# Review of a minibinder against an adenine-specific DNA-methyltransferase

The target is an adenine-specific DNA-methyltransferase from Fibrobacteraceae.

Target sequence: MKIFISGSKSISKLPELAKIFIDQFIENNDEILIGDCYGVDAVVQKHLESKSFSNITVYCSGVNPRNNFTSSAKIHSCAEAAKGLTGRAFHYVKDVQMAKDCDQALMIWDGKSKGTAENLKRIKEMGKPFVLIRG

Starting binder sequence: SAESSRRFAERLGEAQGEPPERRADGRYRIPLPALISAPDDDDSDFERTVAALVQLLDGSSVDAPRPDSAVLLLR

Backbone model:
Amino acid sequence: MKIFISGSKSISKLPELAKIFIDQFIENNDEILIGDCYGVDAVVQKHLESKSFSNITVYCSGVNPRNNFTSSAKIHSCAEAAKGLTGRAFHYVKDVQMAKDCDQALMIWDGKSKGTAENLKRIKEMGKPFVLIRG
Amino acid sequence: SAESSRRFAERLGEAQGEPPERRADGRYRIPLPALISAPDDDDSDFERTVAALVQLLDGSSVDAPRPDSAVLLLR
Repeated sequence: MKIFISGSKSISKLPELAKIFIDQFIENNDEILIGDCYGVDAVVQKHLESKSFSNITVYCSGVNPRNNFTSSAKIHSCAEAAKGLTGRAFHYVKDVQMAKDCDQALMIWDGKSKGTAENLKRIKEMGKPFVLIRG
Repeated sequence: SAESSRRFAERLGEAQGEPPERRADGRYRIPLPALISAPDDDDSDFERTVAALVQLLDGSSVDAPRPDSAVLLLR
């Protein structure tokens, strides 16, 4: 399966429940779709790297990811689709693409961040399965 | 595998303080309410979380129609 993992920039330590789900994804050899931001994006990438897990695609709206802590992830650049956009609209391009590409999602949300709330909304609108973990 | 799914259920129960319970039919019960964040009390959110767990875990099913009483059964 393709698993879209998304979460709040404010979360700098991976919640225990999130580790349990991610370690099951690793055991299943699911493909992890993950963004290029700090916070959840970064701590998930670091956790996957610490497990020597390589079935990872890092998405970015630019030509190159802002952050990539993996040694071997595939890079999915949405730069063509993001051309001419600025601000949140620019950064949302990769999020829309991950939501489209995934089979299910894991959201790790502080209850406040707008980016994660929008990703959850996208997943719900697409009728896709998800797990929400409050961090 | 069913063994992998049972290990996941055990870890999940330990992390939530509600260890999975082995039933007389040999299946495991995992209480779902601790996993479901439903600020709007939307049954659609519950159903999608159940679907995610069923896709993730071999031989899983739901026993009970309500979020506050639902359990995941594993072989």

Every structure and binding outcome described here is predicted, and none has been measured.

## Design 1: P33S/D58R/L72F/L73R

P33S/D58R/L72F/L73R is predicted to strengthen binding over the starting binder. Only loop position 58 gains a contact: the aspartate has no stable partner, while the longer arginine reaches target N28. Elsewhere, binder R11 gains a salt bridge to target D23, and binder L12 and L35 meet target F21 and V131 respectively, although binder R7 loses its salt bridge to target E27. No single mutation can take the credit, and all four carry forward as the baseline.

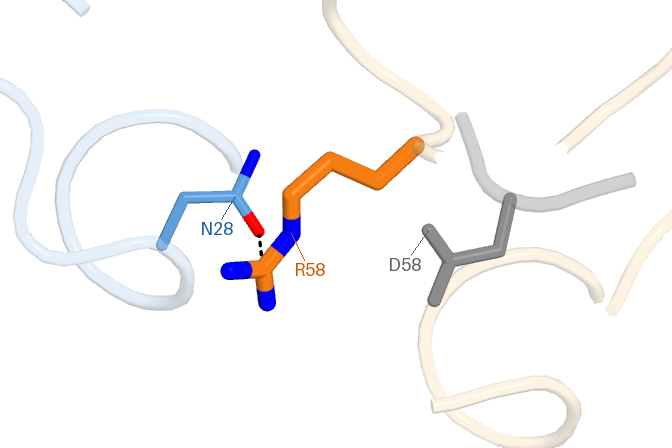
D58R beside target N28, with the old side chain in gray, the new one in orange and the target in blue. In every panel, a dashed line is a polar contact in that particular model; only those that persist from model to model count as bonds in the text.

## Design 2: R11Y/L12F

With R11Y/L12F in helix 1, computed binding goes down sharply. In the baseline, binder R11 forms salt bridges with target E16 and D23 and lies against I20, while binder L12 touches target F21. The variant cannot be placed reliably on the target. Tyrosine lacks the charge those salt bridges need, and phenylalanine may crowd target F21.

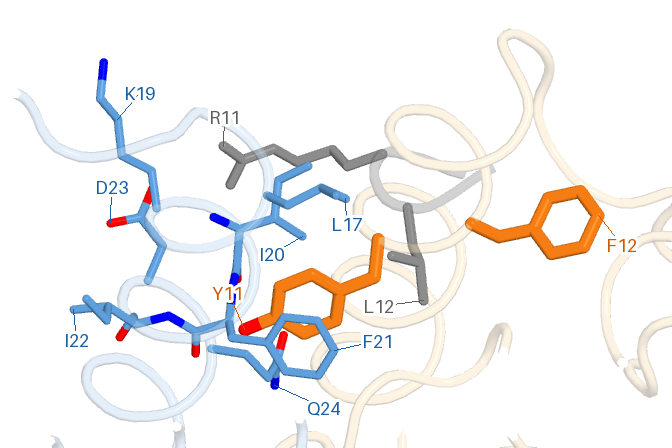
R11Y/L12F overlaid on the baseline pose, with target L17, K19, I20, F21, I22, D23 and Q24.

## Design 3: D45G/R48W/A52R/Q55E

D45G/R48W/A52R/Q55E is computed to be highly unfavorable. These helix 2 positions normally supply a salt bridge to target K124, hydrogen bonds to target G127, F130 and Q104, and packing around target P129. No dependable binding mode emerges. Glycine removes the acid and may loosen the helix, while arginine at 52 probably brings charge into a largely nonpolar patch.

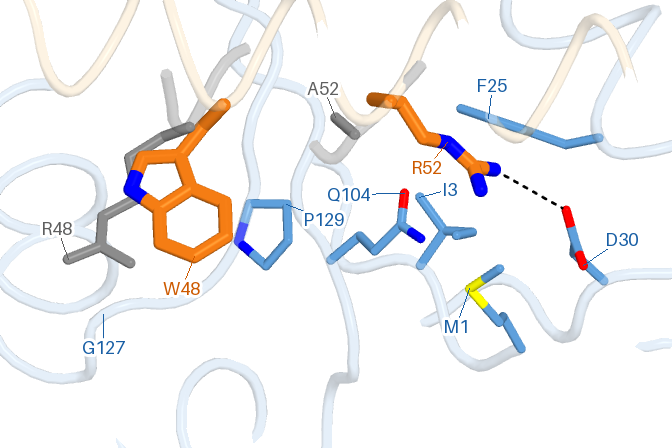
A52R and R48W with target M1, I3, F25, D30, Q104, G127 and P129.

## Design 4: F8Y/L12I/A52S/L56K

F8Y/L12I/A52S/L56K is predicted to weaken binding greatly. Binder F8, L12 and L56 converge on target F21 in the baseline, and binder A52 rests against target P129 and F130. The variant's position is uncertain, but adding hydroxyls and a charged lysine to these hydrophobic contacts plausibly makes them costly to bury.

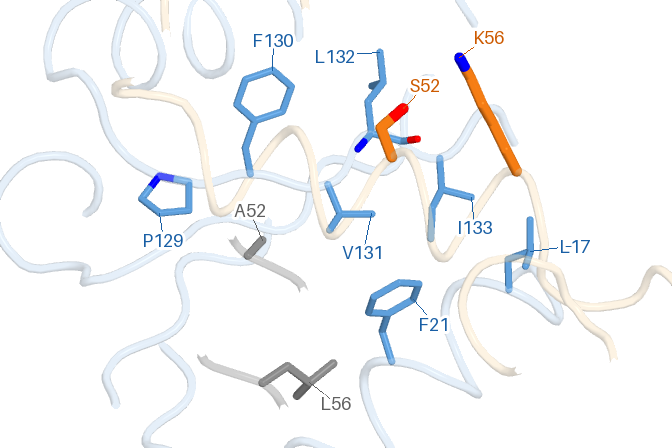
L56K and A52S superimposed on the baseline pose, near target L17, F21 and P129 through I133.

## Design 5: A34V/L35T/R58D/D68A

Computed binding falls steeply with the loop mutations A34V/L35T/R58D/D68A. Binder L35 ordinarily covers target F21 and V131, which a shorter, more polar threonine may do poorly. R58D removes the arginine that reaches target N28, whereas binder A34 only grazes the target and D68 has no lasting contact. The prediction settles on no clear arrangement, so the individual costs are unknown.

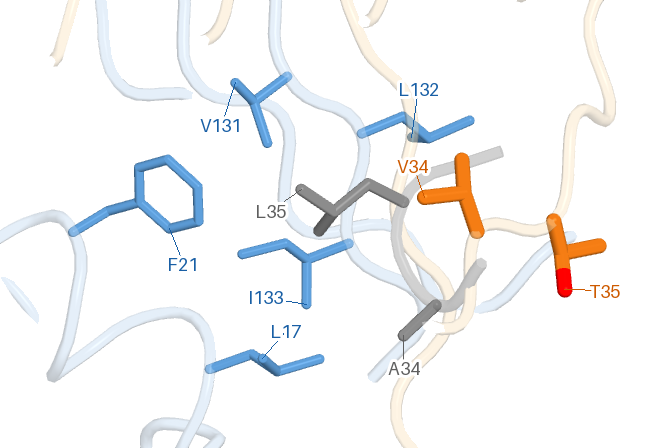
L35T and A34V placed on the baseline pose, with target L17, F21, V131, L132 and I133.

## Design 6: R11E/R48A/A51Q/L56H

R11E/R48A/A51Q/L56H brings a large drop in computed binding. The modelled complex is too uncertain to read new contacts from. Glutamate at binder position 11 would face the acidic target E16 and D23, probably turning attraction into repulsion. Alanine at 48 offers less surface to target G127 and F130, and histidine at 56 is a more polar neighbor for target F21 and F25.

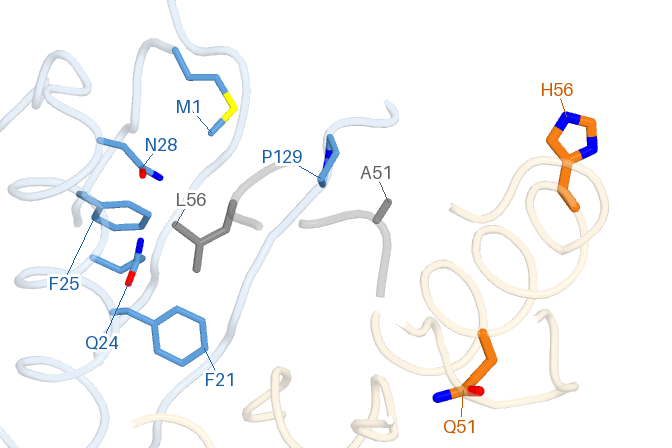
L56H and A51Q overlaid on the baseline pose, with target M1, F21, Q24, F25, N28 and P129.

## Design 7: D45E/T49L/L53R/Q55L

The helix 2 set D45E/T49L/L53R/Q55L is computed to be strongly unfavorable. In the baseline, binder T49 hydrogen-bonds to the backbone of target F130, and binder Q55 to target Q104. Leucine side chains can make neither bond, and L53R puts a charge where leucine meets target F21. Any of these could explain why no convincing complex forms in the model.

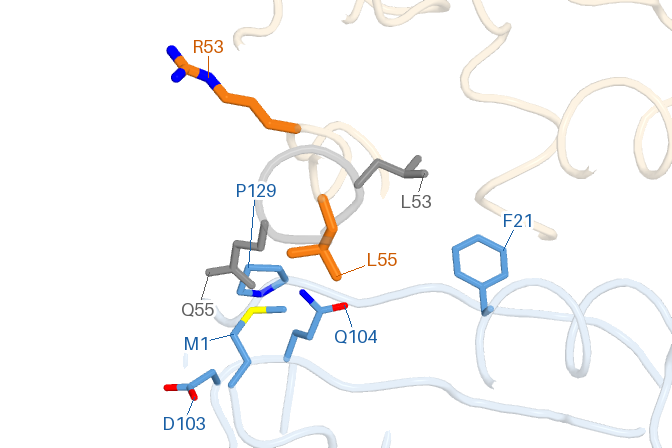
Q55L and L53R set on the baseline pose, beside target M1, F21, D103, Q104 and P129.

## Design 8: F8L/A15S/L35F/A52T

F8L/A15S/L35F/A52T is predicted to weaken binding severely. Binder F8 spans target I20, F21 and Q24 in the baseline, and leucine would likely cover less of that surface. Phenylalanine changes the shape that position 35 presents to target F21 and V131, while β-branched threonine at 52 suits a helix less well than alanine. Without a trustworthy placement, these explanations remain tentative.

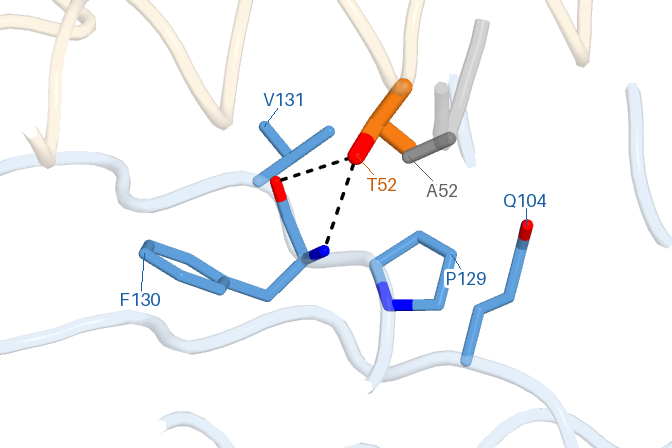
A52T with target Q104, P129, F130 and V131.

## Design 9: F8P/L35I

Under F8P/L35I, computed binding goes far down. Proline takes away the ring that lies against target I20, F21 and Q24, and it probably disturbs helix 1. Isoleucine at 35 looks milder, but its different branching could also spoil the fit to target F21 and V131. The variant has no well-defined position on the target.

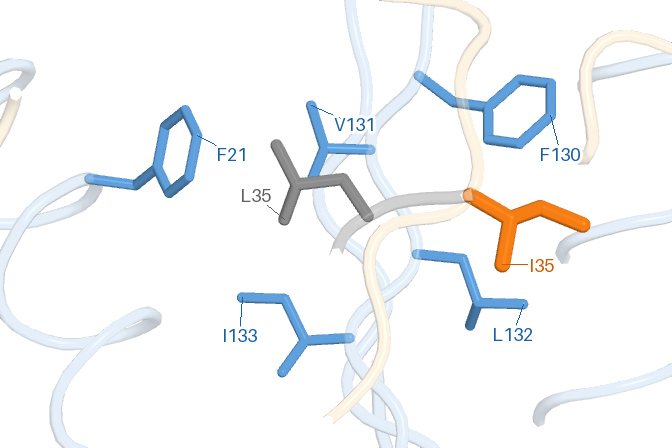
L35I with target F21, F130, V131, L132 and I133.

## Design 10: A34V/A52G

A34V/A52G is computed to be very unfavorable. Binder V34 only brushes target L17. Position 52 goes from close packing against target P129 and F130, with a backbone hydrogen bond to target Q104, to marginal contact. Binder L35 also loses target V131, and binder R48 loses its backbone bond to target F130. The alanine methyl may both fill space and steady helix 2, though its effect is not isolated.

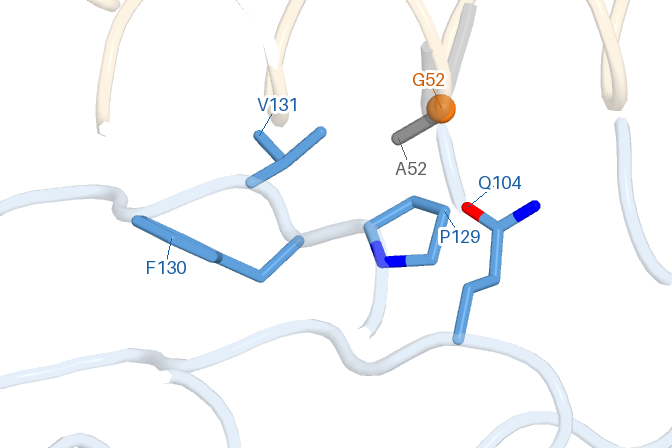
A52G beside target Q104, P129, F130 and V131.

## Design 11: S4H/S37L/R48S/A52L

S4H/S37L/R48S/A52L is predicted to weaken binding. Binder H4 hydrogen-bonds to target E27 in place of Q24, and binder L37 stays unengaged. Binder S48 bonds to the target backbone at K128 and F130 but gives up G127. Leucine at 52 extends to target F21 and V131 while losing the hydrogen bond to Q104. A larger residue can evidently fit there, yet the added packing brings no net benefit in this combination.

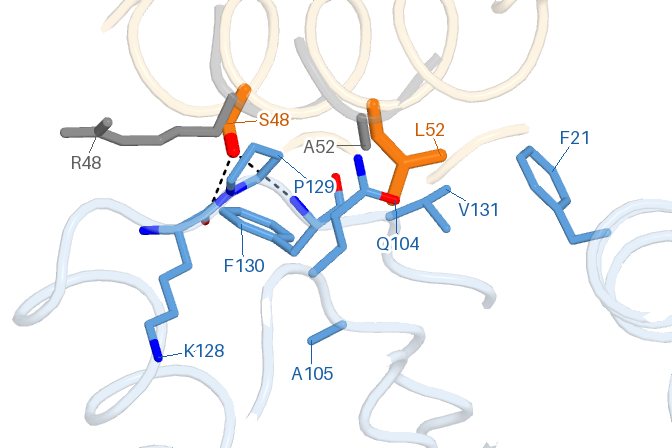
A52L and R48S with target F21, Q104, A105 and K128 through V131.

## Design 12: D45N/A52Y

Computed binding goes down with D45N/A52Y. Binder Y52 keeps the alanine's contacts, adds target F21 and V131, and hydrogen-bonds to the backbone of target A105. Binder A38 and P39 also reach target L132. However, neutral N45 loses the salt bridge to target K124 and the contact with F130, while binder L12, L35 and R48 each lose an interaction. The missing charge, a shift to accommodate tyrosine, or both may outweigh the gains.

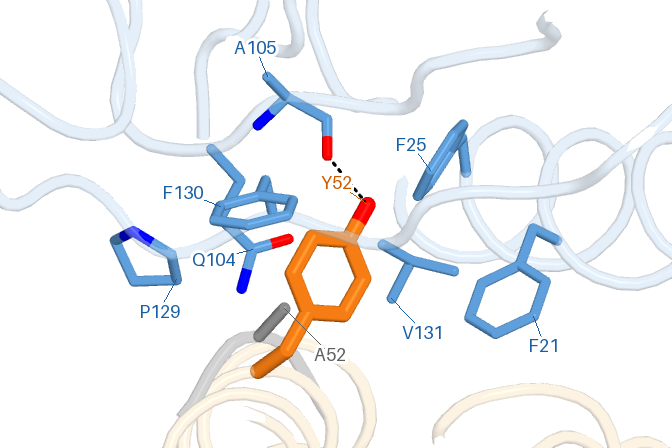
A52Y among target F21, F25, Q104, A105, P129, F130 and V131.

## Design 13: R11W/A15T/L53F/L56W

R11W/A15T/L53F/L56W is computed to be deeply unfavorable. Binder L53 and L56 already sit against target F21, so larger aromatic side chains may push helix 2 away. Tryptophan at 11 also forfeits the salt bridges to target E16 and D23. No reliable complex is predicted, and crowding cannot be separated from loss of charge.

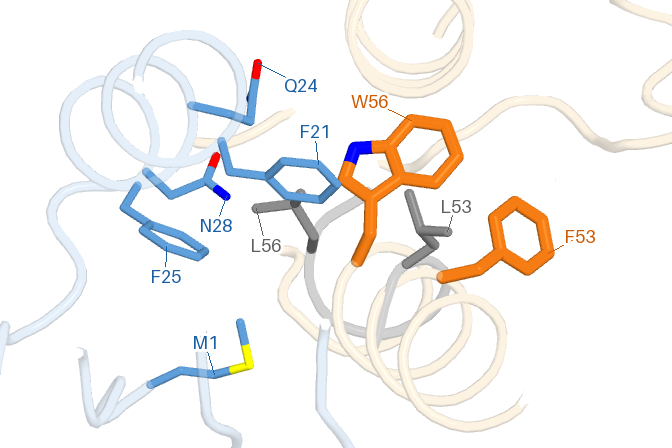
L56W and L53F superimposed on the baseline pose, with target M1, F21, Q24, F25 and N28.

## Design 14: L35S/A64M

L35S/A64M is predicted to weaken binding by a wide margin. Serine at 35 abandons the leucine's contacts with target F21 and V131, and its backbone instead hydrogen-bonds to that of target R134. Binder position 64, in strand 3, has no stable target contact either way. Lost hydrophobic packing is the likelier cause, although methionine could affect the binder's fold.

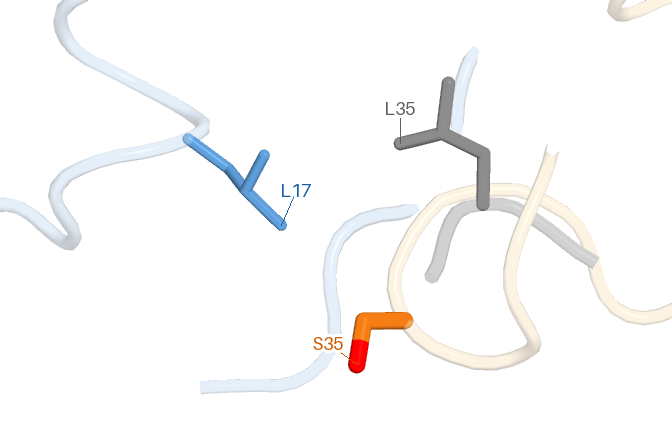
L35S near target L17, with the baseline binder overlaid on the new pose.

## Design 15: R48F/Q55I

With R48F/Q55I, computed binding declines. Binder F48 spreads over target K124 and G127 through F130, keeping the backbone bond to F130 but losing the hydrogen bond to G127. Binder I55 touches target M1 and P129, but neither it nor binder A52 now hydrogen-bonds to target Q104. Binder R7 regains its salt bridge to target E27, and binder T49 pairs backbones with target F130. These gains apparently do not replace the lost polar contacts.

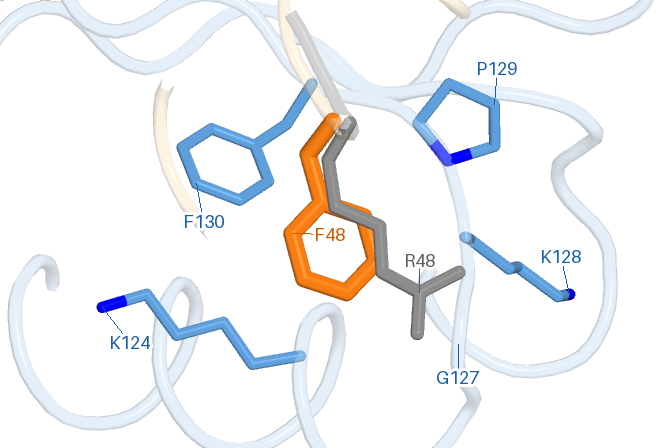
R48F against target K124, G127, K128, P129 and F130.

## Design 16: S4T/S37T

S4T/S37T is computed to be markedly unfavorable. Threonine at 4 loses the serine's hydrogen bond to target Q24, and threonine at 37 only skims target F130. Binder R48 and A52 lose their hydrogen bonds to target G127 and Q104, and binder L56 leaves target Q24. This suggests a shift across the interface, but the contacts do not explain why such small additions cause it.

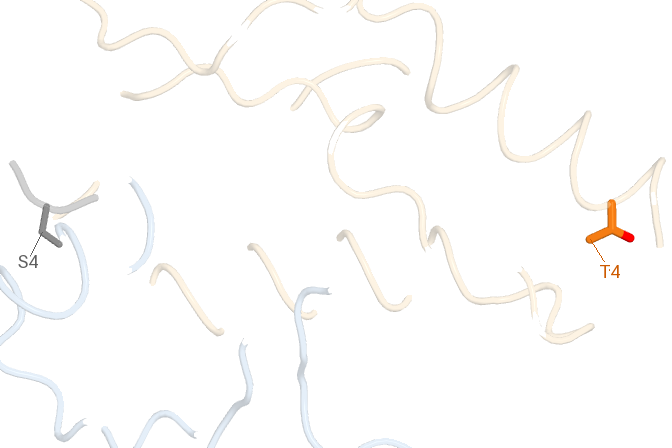
S4T with the baseline binder placed on the new pose and no target residue near enough to draw.

## Design 17: R11D/R48L

R11D/R48L sends computed binding sharply down. Binder D11 still touches target I20 but has no salt bridges to E16 and D23, which probably repel it. Binder L48 meets target V131 in place of G127 and F130, losing the hydrogen bonds to their backbone. Nonpolar contact alone seems a poor substitute for what the arginines provide.

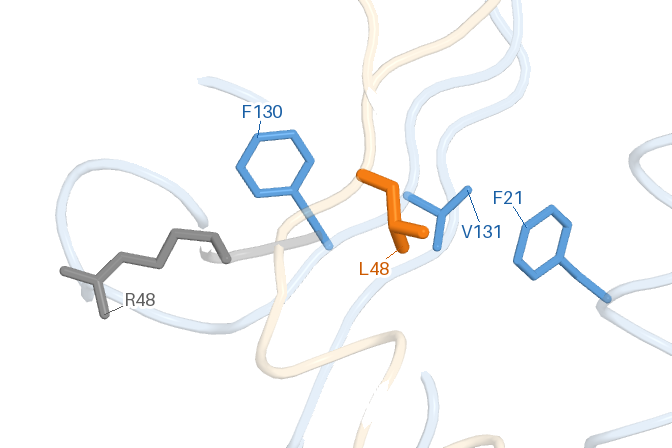
R48L with target F21, F130 and V131, the baseline binder superimposed on the new pose.

## Design 18: S4D/A15L/D45Q/A51F

S4D/A15L/D45Q/A51F is predicted to weaken binding drastically. Glutamine at 45 cannot keep the salt bridge to target K124, and aspartate at 4 may upset the hydrogen bond to target Q24. Binder A15, at the edge of target L17 and I20, and binder A51, against target P129, may lack room to grow. The variant's placement is too doubtful to tell which matters most.

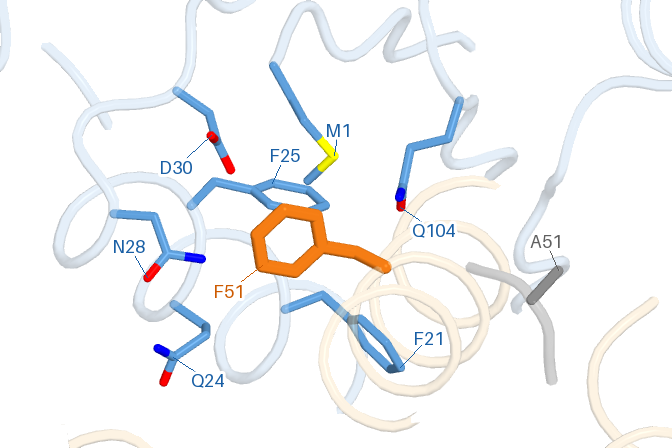
A51F overlaid on the baseline pose, with target M1, F21, Q24, F25, N28, D30 and Q104.

## Design 19: P20V/I36L

Computed binding goes up with P20V/I36L, and both mutations join the baseline. Neither loop position has a persistent target contact before or after, so the contacts do not explain the gain. An indirect effect on loop shape is possible, since position 36 adjoins binder L35.

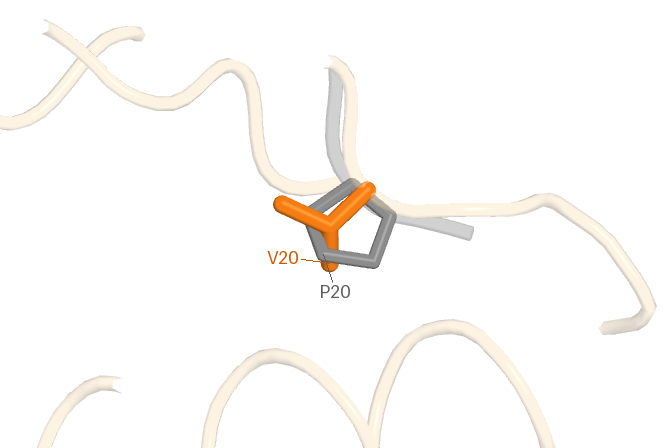
P20V, with no target residue close enough to be shown.

## The final design

Design 19 is the best overall, carrying P20V/P33S/I36L/D58R/L72F/L73R. Its predicted binding is much stronger than the starting binder's, and its interface is modelled with confidence. Among the mutated residues, only R58 steadily contacts the target, now through a salt bridge to target D30.

Final binder sequence: SAESSRRFAERLGEAQGEPVERRADGRYRIPLSALLSAPDDDDSDFERTVAALVQLLRGSSVDAPRPDSAVFRLR

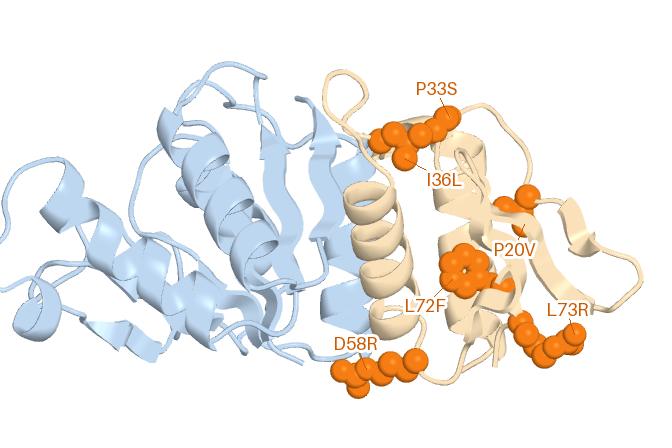
The final complex, with the target in pale blue, the binder in pale orange and side chains that differ from the start as orange spheres.

## What this target wants from a binder

The predictions favor a hydrophobic cluster around target F21, supplied by binder F8 and leucines at 12, 35, 53 and 56. They also favor helix 2 lying along target G127 to F130, with binder R48 and T49 hydrogen-bonding to the target backbone and alanines at 51 and 52 against target P129. Leucine and tyrosine can fit at 52, but neither design containing them improves computed binding.

Around this core, the favored pattern is complementary charge: binder R11 with target E16 and D23, binder D45 with target K124, and binder R58 with target D30. Binder S4 and Q55 add neutral hydrogen bonds to target Q24 and Q104.

The predictions disfavor removing or reversing those charges, putting polar or bulkier residues in the hydrophobic cluster, placing proline or glycine at helical contact positions, and trading hydrogen bonds for extra packing. Because every design combines mutations, these preferences for individual positions are inferences. Both predicted gains come from changing positions with no stable target contact while leaving the core residues in place.